Student: The target is a bacterial Roadblock/LC7 domain-containing protein: MGQGNLILREREYEAFQSVLRKLLSEAYAKVVFLVDKNGTLLASAGQTERFDTTSLASLAAGNIAATGGLANLIGEKEFSILFHEGERDNMHISVVADRLILVVIFDRRSSVGLVRLRVRRVSMELETILAAVLEDAGGEAGVIEELTEDDIESLFK

The starting binder is a nanobody: QVQLVESGGGLVQAGGSLRLSCVVSGSNFSENGYGWYRQAPGKQRELVAAITNGDTALYVDSVKGRFTISKDNAKKTVYLQMNSLKPEDTADYFCNLNDVRNRRGGVWGQGTQVTVSS

Predicted structure:
């Protein structure tokens, strides 16, 4: 199963950004960000200077992957939504179209109910943008142009 | 049973305008995203524009500012308004109900030919 990085042109990036800004506003969130399942940050909106979204993206992808073992033990293929409740901030993590991870950080000015509602609507929009990315790339070719740190190291071994 | 019926293609002089329509029959029109693609002879099919169920639109650079995608939920119709047409816009134009689960795309219309004469 080949899984390359998504290649975003400016138009897809801007469309993702537009959808994320809408989610940020309508969910009363502090920050929202979109992650490729391999841990690569694709887009973000909100308090990005306060939250290290690059590090959070990698950890969120790891979080989804790690809970796969728990899902298997109870007969599920994966958990598509994870919710972490903190003292001040909460984190909603969801999988979109089996490829993207959407993360929303919010506090008591919002609620998990409102966030879940807005995430559902936005997830459908993200799926349409993702379909355009994948169709424009003609499948495999456009997905493999971006290298990770691991990919770069393997070239020099 | 979802069907897409495309219309509005034809022959037009450079600088002219055309409006393509894609009438979608079936349920759940307003819950879906849609796109327009084109394929010139001897070339791969390429994205032209897409619109989400939330009305977020995206355009390829070659048509940005000249083409506008829109939809009308009441008429279950997706539009592509094409202005300032150029000979390089000559192609078969296809409507698509986007579906990520099948990477070969979703439901396709039959296409409509647009020919732009110089």
């Amino acid at each position: 199963m080949g899984q390359g990085n998504l290649i975003l042109r400016e138009r897809e990036y801007e469309a993702f950004q537009s959808v994320l800004r809408k989610l940020l506003s309508e969910a009363y969130a502090k920050v929202v960000f979109l992650v490729d399942k391999n841990g690569t940050l694709l887009a973000s909106a909100g308090q990005t200077e306060r939250f290290d979204t690059t590090s959070l993206a990698s950890l969120a992808a790891g979080n989804i992957a790690a809970t796969g073992g728990l899902a298997n033990l109870i007969g599920e293929k994966e958990f598509s939504i994870l919710f972490h409740e903190g003292e001040r901030d909460n984190m909603h993590i969801s999988v979109v179209a089996d490829r993207l991870i959407l993360v929303v950080i919010f506090d008591r000015r919002s609620s998990v109910g409102l966030v879940r509602l807005r995430v559902r609507r936005v997830s459908m929009e993200l799926e349409t943008i993702l379909a355009a990315v994948l169709e424009d790339a003609g499948g495999e070719a456009g997905v493999i142009e971006e290298l990770t740190e691991d990919d770069i190291e393997s070239l020099f071994k | 049973q979802v069907q897409l019926v495309e219309s509005g293609g034809g022959l037009v002089q450079a600088g002219g305008s055309l409006r393509l329509s894609c009438v979608v029959s079936g349920s759940n029109f307003s819950e879906n995203g849609y796109g327009w693609y084109r394929q010139a002879p001897g070339k791969q099919r390429e994205l032209v524009a897409a619109i989400t169920n939330g009305d977020t639109a995206l355009y390829v650079d070659s048509v940005k500012g000249r083409f506008t995608i829109s939809k009308d939920n009441a008429k279950k119709t997706v539009y592509l308004q094409m202005n300032s047409l150029k000979p390089e816009d000559t192609a078969d134009y296809f409507c698509n109900l986007n579906d990520v689960r099948n990477r070969r795309g979703g439901v396709w219309g039959q296409g409509t030919q647009v020919t732009v004469s110089s």

Numbering each chain sequentially, where do they meet?

Tutor: On a mostly helical surface. The binder's CDR2 lies against target A15, V19, K22, E125, T128 and I129. Its framework reaches R11, E14 and A132, and CDR3 meets L130 and A131. All structures and outcomes here come from computation, not laboratory measurement. Each mutant is compared with the best design so far, the parent sequence.

Student: Binder T52 hydrogen-bonds to target E125 and rests against T128 and I129, while binder R104 has no steady partner. What do T52->H and R104->Y do?

Tutor: The mutant is predicted to bind much worse, with no reliable pose. A ring may not fit threonine's snug position, though either replacement could be responsible.

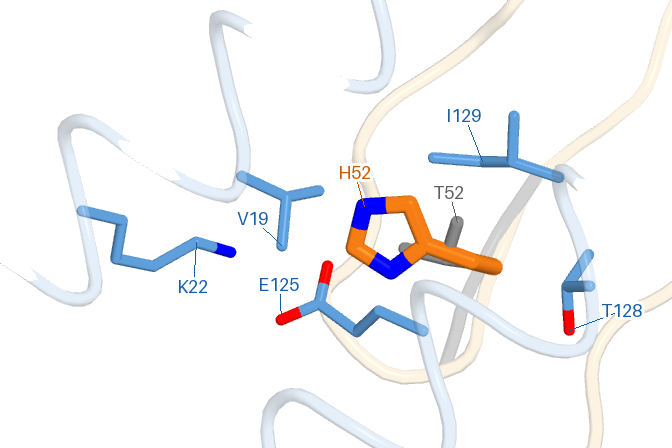
T52->H near target E125, T128 and I129, with the old side chain gray, the new one orange and target residues blue. Only one of the repeated predictions is pictured each time, with dashes for its possible hydrogen bonds; the text counts only contacts that most of the models share.

Student: What about T52->Q with I51->L? Binder I51 only grazes target T128.

Tutor: Predicted binding is far weaker, and the placement is uncertain. Glutamine can hydrogen-bond but may be too long here. Its effect cannot be separated from the leucine's.

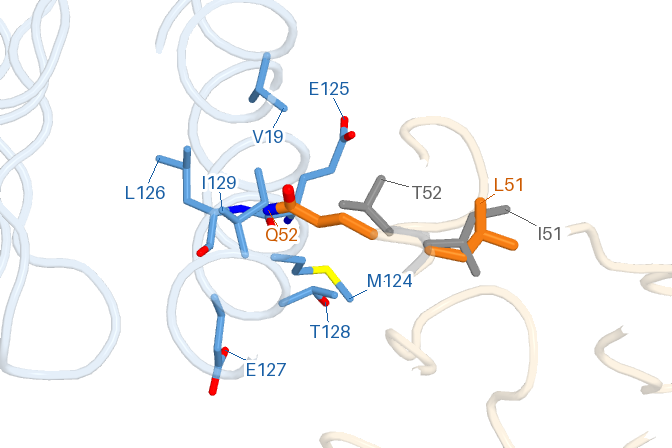
T52->Q and I51->L near target E125, T128 and I129.

Student: In CDR3, D99 has no lasting contact and R103 brushes target L134 and E135. How do D99->T and R103->I fare?

Tutor: They are predicted to strengthen binding, and both enter the parent sequence. T99 lies against target E127 and I103 against A131 and E135, although binder L58 loses touch with A15. Removing a negative charge near E127 may help, as may the added nonpolar contact.

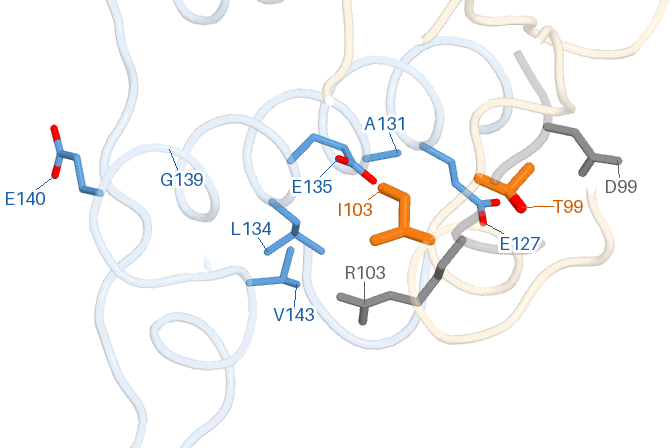
D99->T and R103->I near target E127, A131 and E135.

Student: Binder T56 sits against target A15 and V19. Suppose T56->R comes with I103->N, replacing the isoleucine beside A131 and E135?

Tutor: That is predicted to weaken binding sharply, leaving no dependable pose. Arginine may crowd the helix and asparagine offers less nonpolar surface, but their shares are unknown.

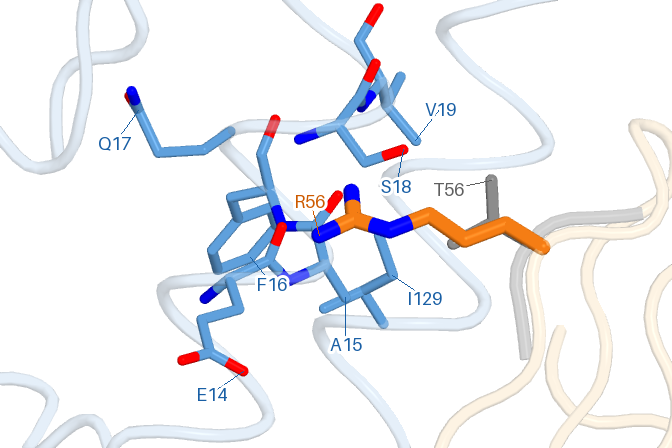
T56->R near target A15, S18 and V19.

Student: Binder L58 touches target I129 and A132. What happens with L58->I, together with I103->L at the A131 and E135 contact?

Tutor: This mutant is predicted to bind better and becomes the parent sequence. I58 contacts R11, A15 and I129, while L103 keeps the same partners. Isoleucine's shape may fit better between the target's helices, though both replacements could contribute.

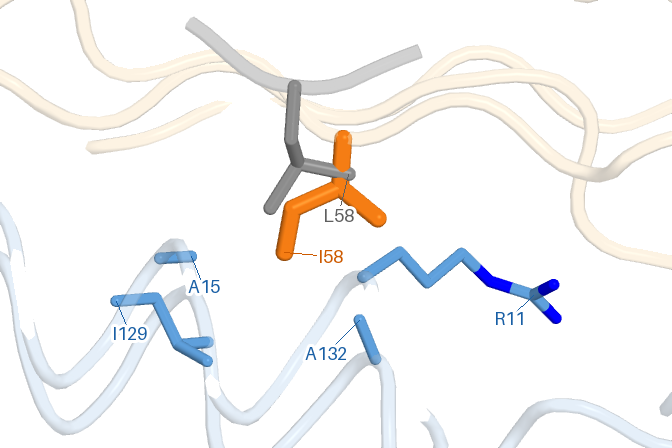
L58->I near target R11, A15, I129 and A132.

Student: Binder N98 leans on target T128 and hydrogen-bonds to its backbone. What if N98->E accompanies I58->L, at the position touching R11, A15 and I129?

Tutor: Predicted binding is much weaker, without a convincing pose. A negative charge may be unwelcome near target E127 and E135, but the simultaneous reversion at 58 prevents pinning the result on it.

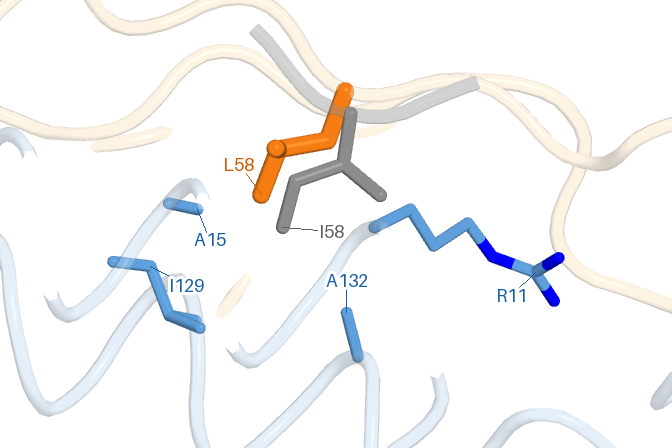
I58->L near target R11, A15, I129 and A132.

Student: G33 in CDR1 makes only faint contact with target T128. What does G33->D do?

Tutor: It is predicted to bind far worse, and no trustworthy pose emerges. Aspartate adds both bulk and charge near an acidic helix, and either could be the trouble.

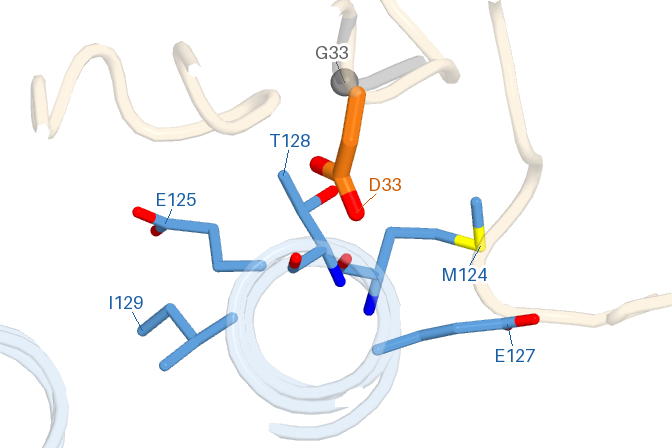
G33->D near target E125, E127 and T128.

Student: Binder N53 hydrogen-bonds with the backbone at target R121 and E125, and touches M124. How about N53->T?

Tutor: The replacement is predicted to weaken binding greatly. T53 keeps the M124 contact but loses the hydrogen bonds. That loss could matter, or threonine's branch next to the backbone may suit this loop poorly.

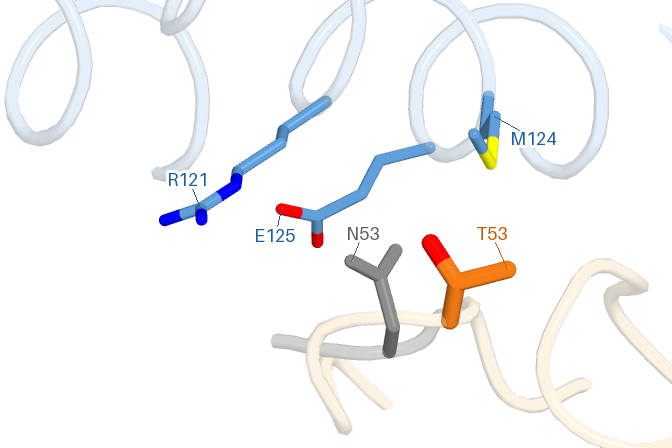
N53->T near target R121, M124 and E125.

Student: And G33->A, for that glycine grazing T128?

Tutor: Predicted binding is again far weaker, with the pose in doubt. Since even a methyl group has this effect, charge is not needed to explain the aspartate result. There may be no room, or the backbone may need glycine's flexibility.

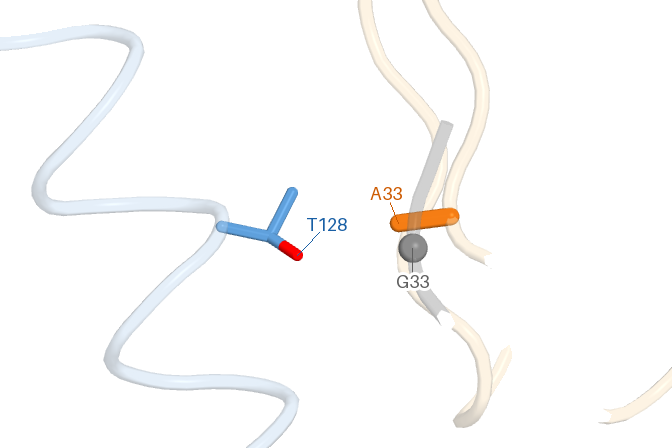
G33->A beside target T128.

Student: What comes of N98->L, replacing the asparagine bonded to target T128's backbone?

Tutor: It is predicted to strengthen binding and is carried forward. L98 gives up that bond but spreads over T128, A131 and A132, a largely nonpolar patch that probably suits leucine. Binder Y37, T56 and T99 gain hydrogen bonds to target E135, E125 and E127 respectively, while N53 loses its bond to R121's backbone.

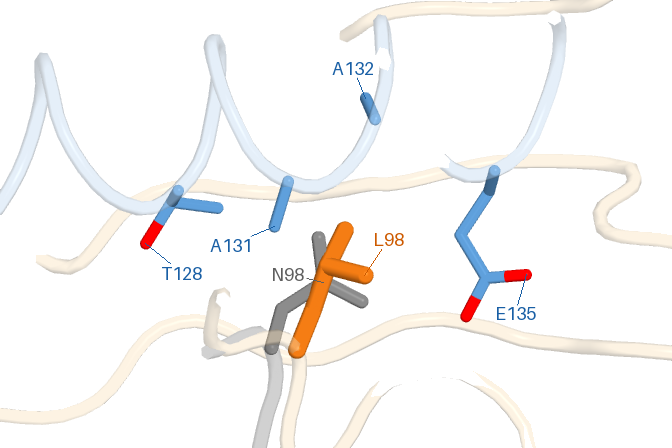
N98->L near target T128, A131 and A132.

Student: T56 now bonds to target E125 besides touching A15 and V19, and G33 still skims T128. What about T56->F with G33->Y?

Tutor: This mutant is predicted to bind much worse and has no credible pose. Given the other replacements of G33, tyrosine alone could account for that, so we learn little about phenylalanine.

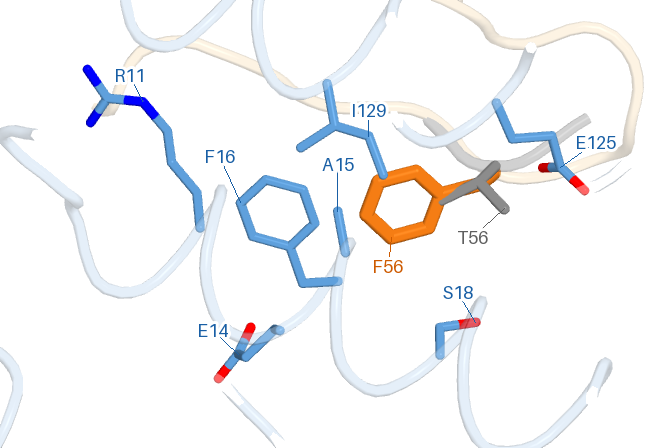
T56->F near target A15, S18 and E125.

Student: What does I58->L do by itself, where isoleucine meets target R11, A15 and I129?

Tutor: It is predicted to weaken binding severely, with no settled pose. Side-chain shape seems to matter, although the starting design accommodated leucine, so the preference may depend on the other replacements. This reversion could also explain the result with N98->E.

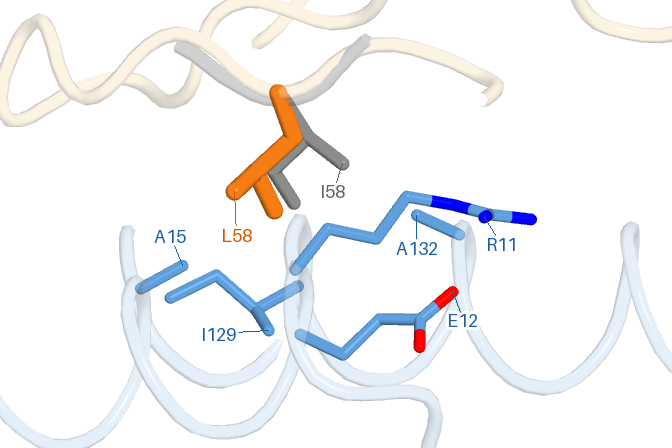
I58->L beside target R11, A15 and I129.

Student: T56->V swaps the hydroxyl that bonds to target E125 for a methyl. What follows?

Tutor: Predicted binding is about the same, so T56 stays. V56 contacts A15, S18 and V19. Binder G54 and V100 gain backbone hydrogen bonds to target E125 and E127 respectively, while T99 loses its bond to E127. Compact shape appears to matter more at 56 than the hydroxyl.

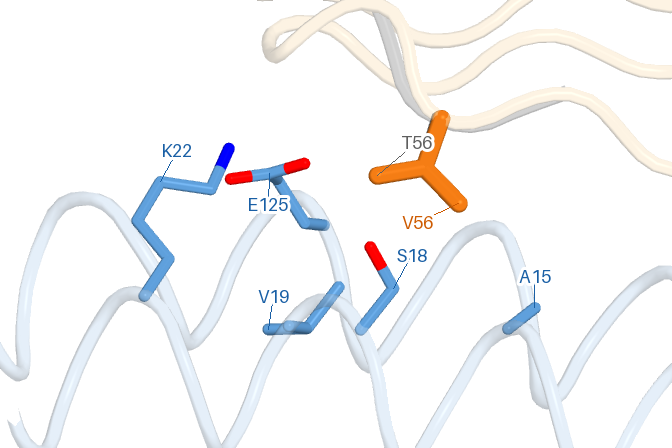
T56->V near target A15, S18, V19 and E125.

Student: In the current parent sequence, R104 forms a salt bridge with target E135, bonds to the backbone of E135 and G138, and rests on G138. How does R104->Y fare?

Tutor: It is predicted to bind far worse, without a reliable placement. Tyrosine cannot form the salt bridge, and probably cannot reproduce arginine's bonds to the backbone either.

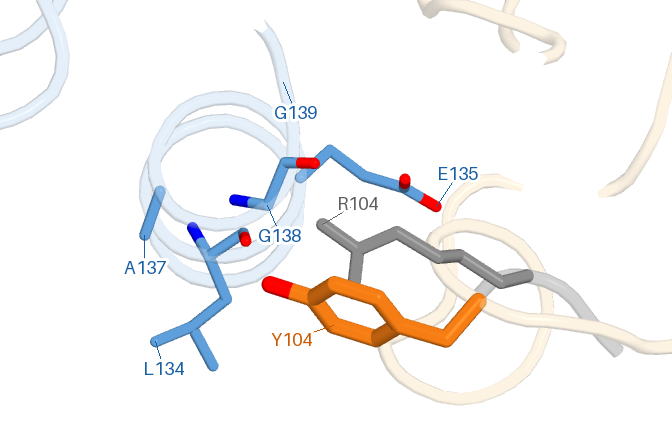
R104->Y near target E135 and G138.

Student: Binder N53 still hydrogen-bonds to target E125's backbone. What about N53->S?

Tutor: Predicted binding is stronger, and S53 joins the parent sequence. Serine only skims R121, M124 and E125, while binder K64 regains a salt bridge to target E14. Those light contacts do not explain the gain. Since serine also gives up the hydrogen bond, threonine's problem may have been its branching.

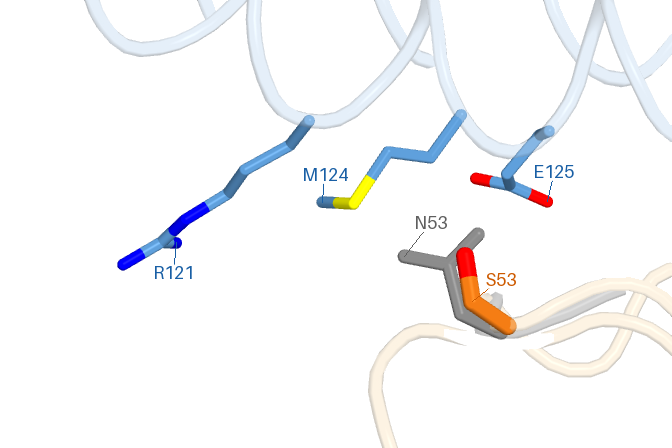
N53->S near target R121, M124 and E125.

Student: I58->V shortens the side chain against target R11, A15 and I129 by one carbon. What is the effect?

Tutor: The mutant is predicted to bind much worse. The pose shifts and V58 has no steady partner. Binder E31, Y37 and V60 also lose their interactions with target M124, E135 and R11 respectively. Isoleucine's length seems to matter along with its branching.

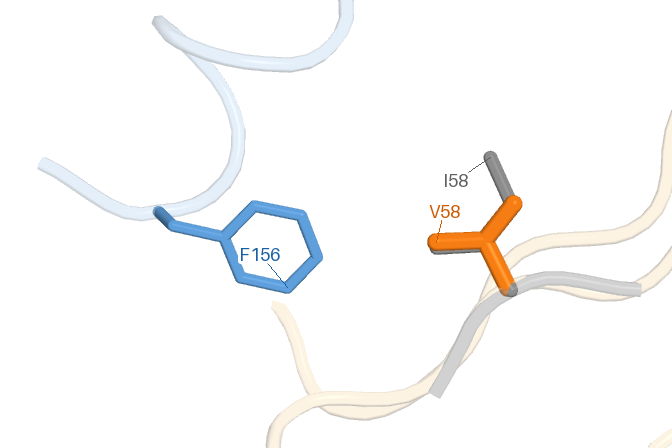
I58->V with target F156.

Student: And R104->M, replacing the arginine that holds target E135 and G138?

Tutor: That is predicted to weaken binding drastically, and the pose becomes uncertain. Methionine is long and flexible but uncharged. Together with tyrosine, it suggests that arginine's charged, hydrogen-bonding tip is what counts.

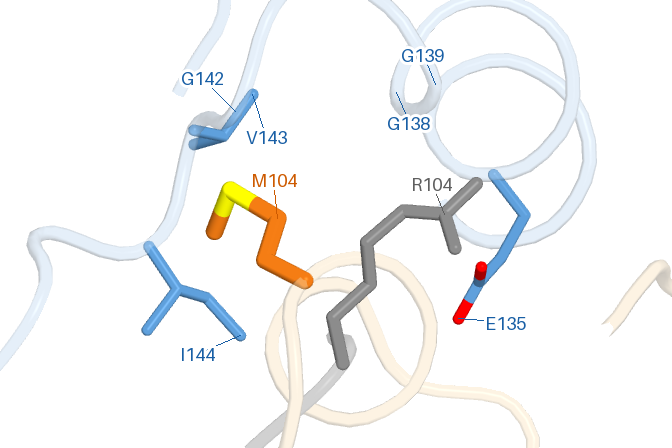
R104->M near target E135 and G138.

Student: Binder L103 lies against target A131, L134 and E135. What happens with L103->R?

Tutor: Predicted binding is essentially unchanged, and leucine is retained. R103 merely brushes target E145, and binder Y37 loses its bond to E135. The contacts do not explain why this costs so little, but the position appears tolerant, which hints that the earlier gains owed more to D99->T and L58->I.

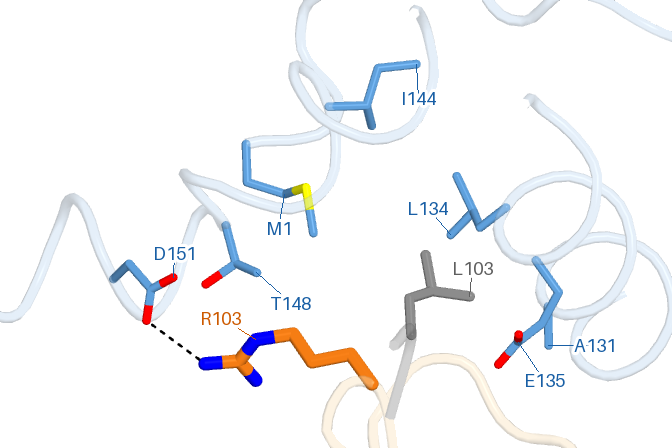
L103->R near target A131, L134 and E135.

Student: Which design is best overall?

Tutor: The one carrying N53->S, L58->I, N98->L, D99->T and R103->L. It is predicted to bind far better than the start, with a confidently modelled interface.

Its sequence is: QVQLVESGGGLVQAGGSLRLSCVVSGSNFSENGYGWYRQAPGKQRELVAAITSGDTAIYVDSVKGRFTISKDNAKKTVYLQMNSLKPEDTADYFCNLLTVRNLRGGVWGQGTQVTVSS

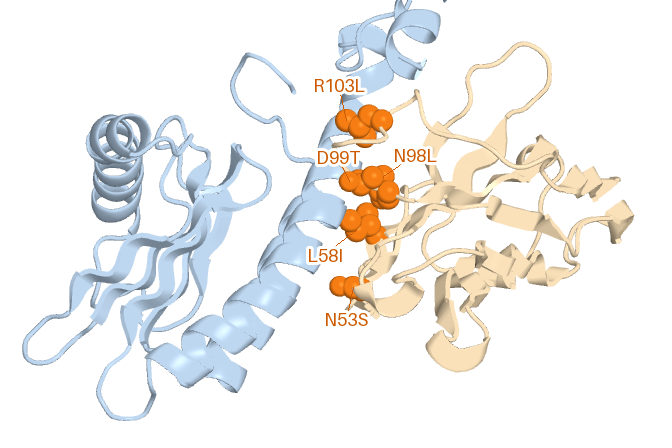
The final complex, with the target pale blue, the binder pale orange and side chains that differ from the start as orange spheres.

Student: So what does this target want from a binder?

Tutor: The predictions favor closely fitted nonpolar side chains surrounded by partners for the target's charges. Binder I58 fits against target R11, A15 and I129, and L98 covers T128, A131 and A132, with L47 and V100 extending that contact. Binder R104 pairs with target E135, and T99 and R101 with E127, while framework D61 and K64 meet R11 and E14.

Elsewhere they favor small residues: glycine at 33, serine at 53, and threonine or valine at 56. T52, bonded to target E125, is worth keeping, though it was never replaced alone. Position 103 accepts leucine or arginine. They argue against adding a side chain at 33, threonine at 53, leucine or valine at 58, and uncharged replacements at 104. Less certainly, they discourage bulk at 52 and 56 and acidic residues at 98 and 99.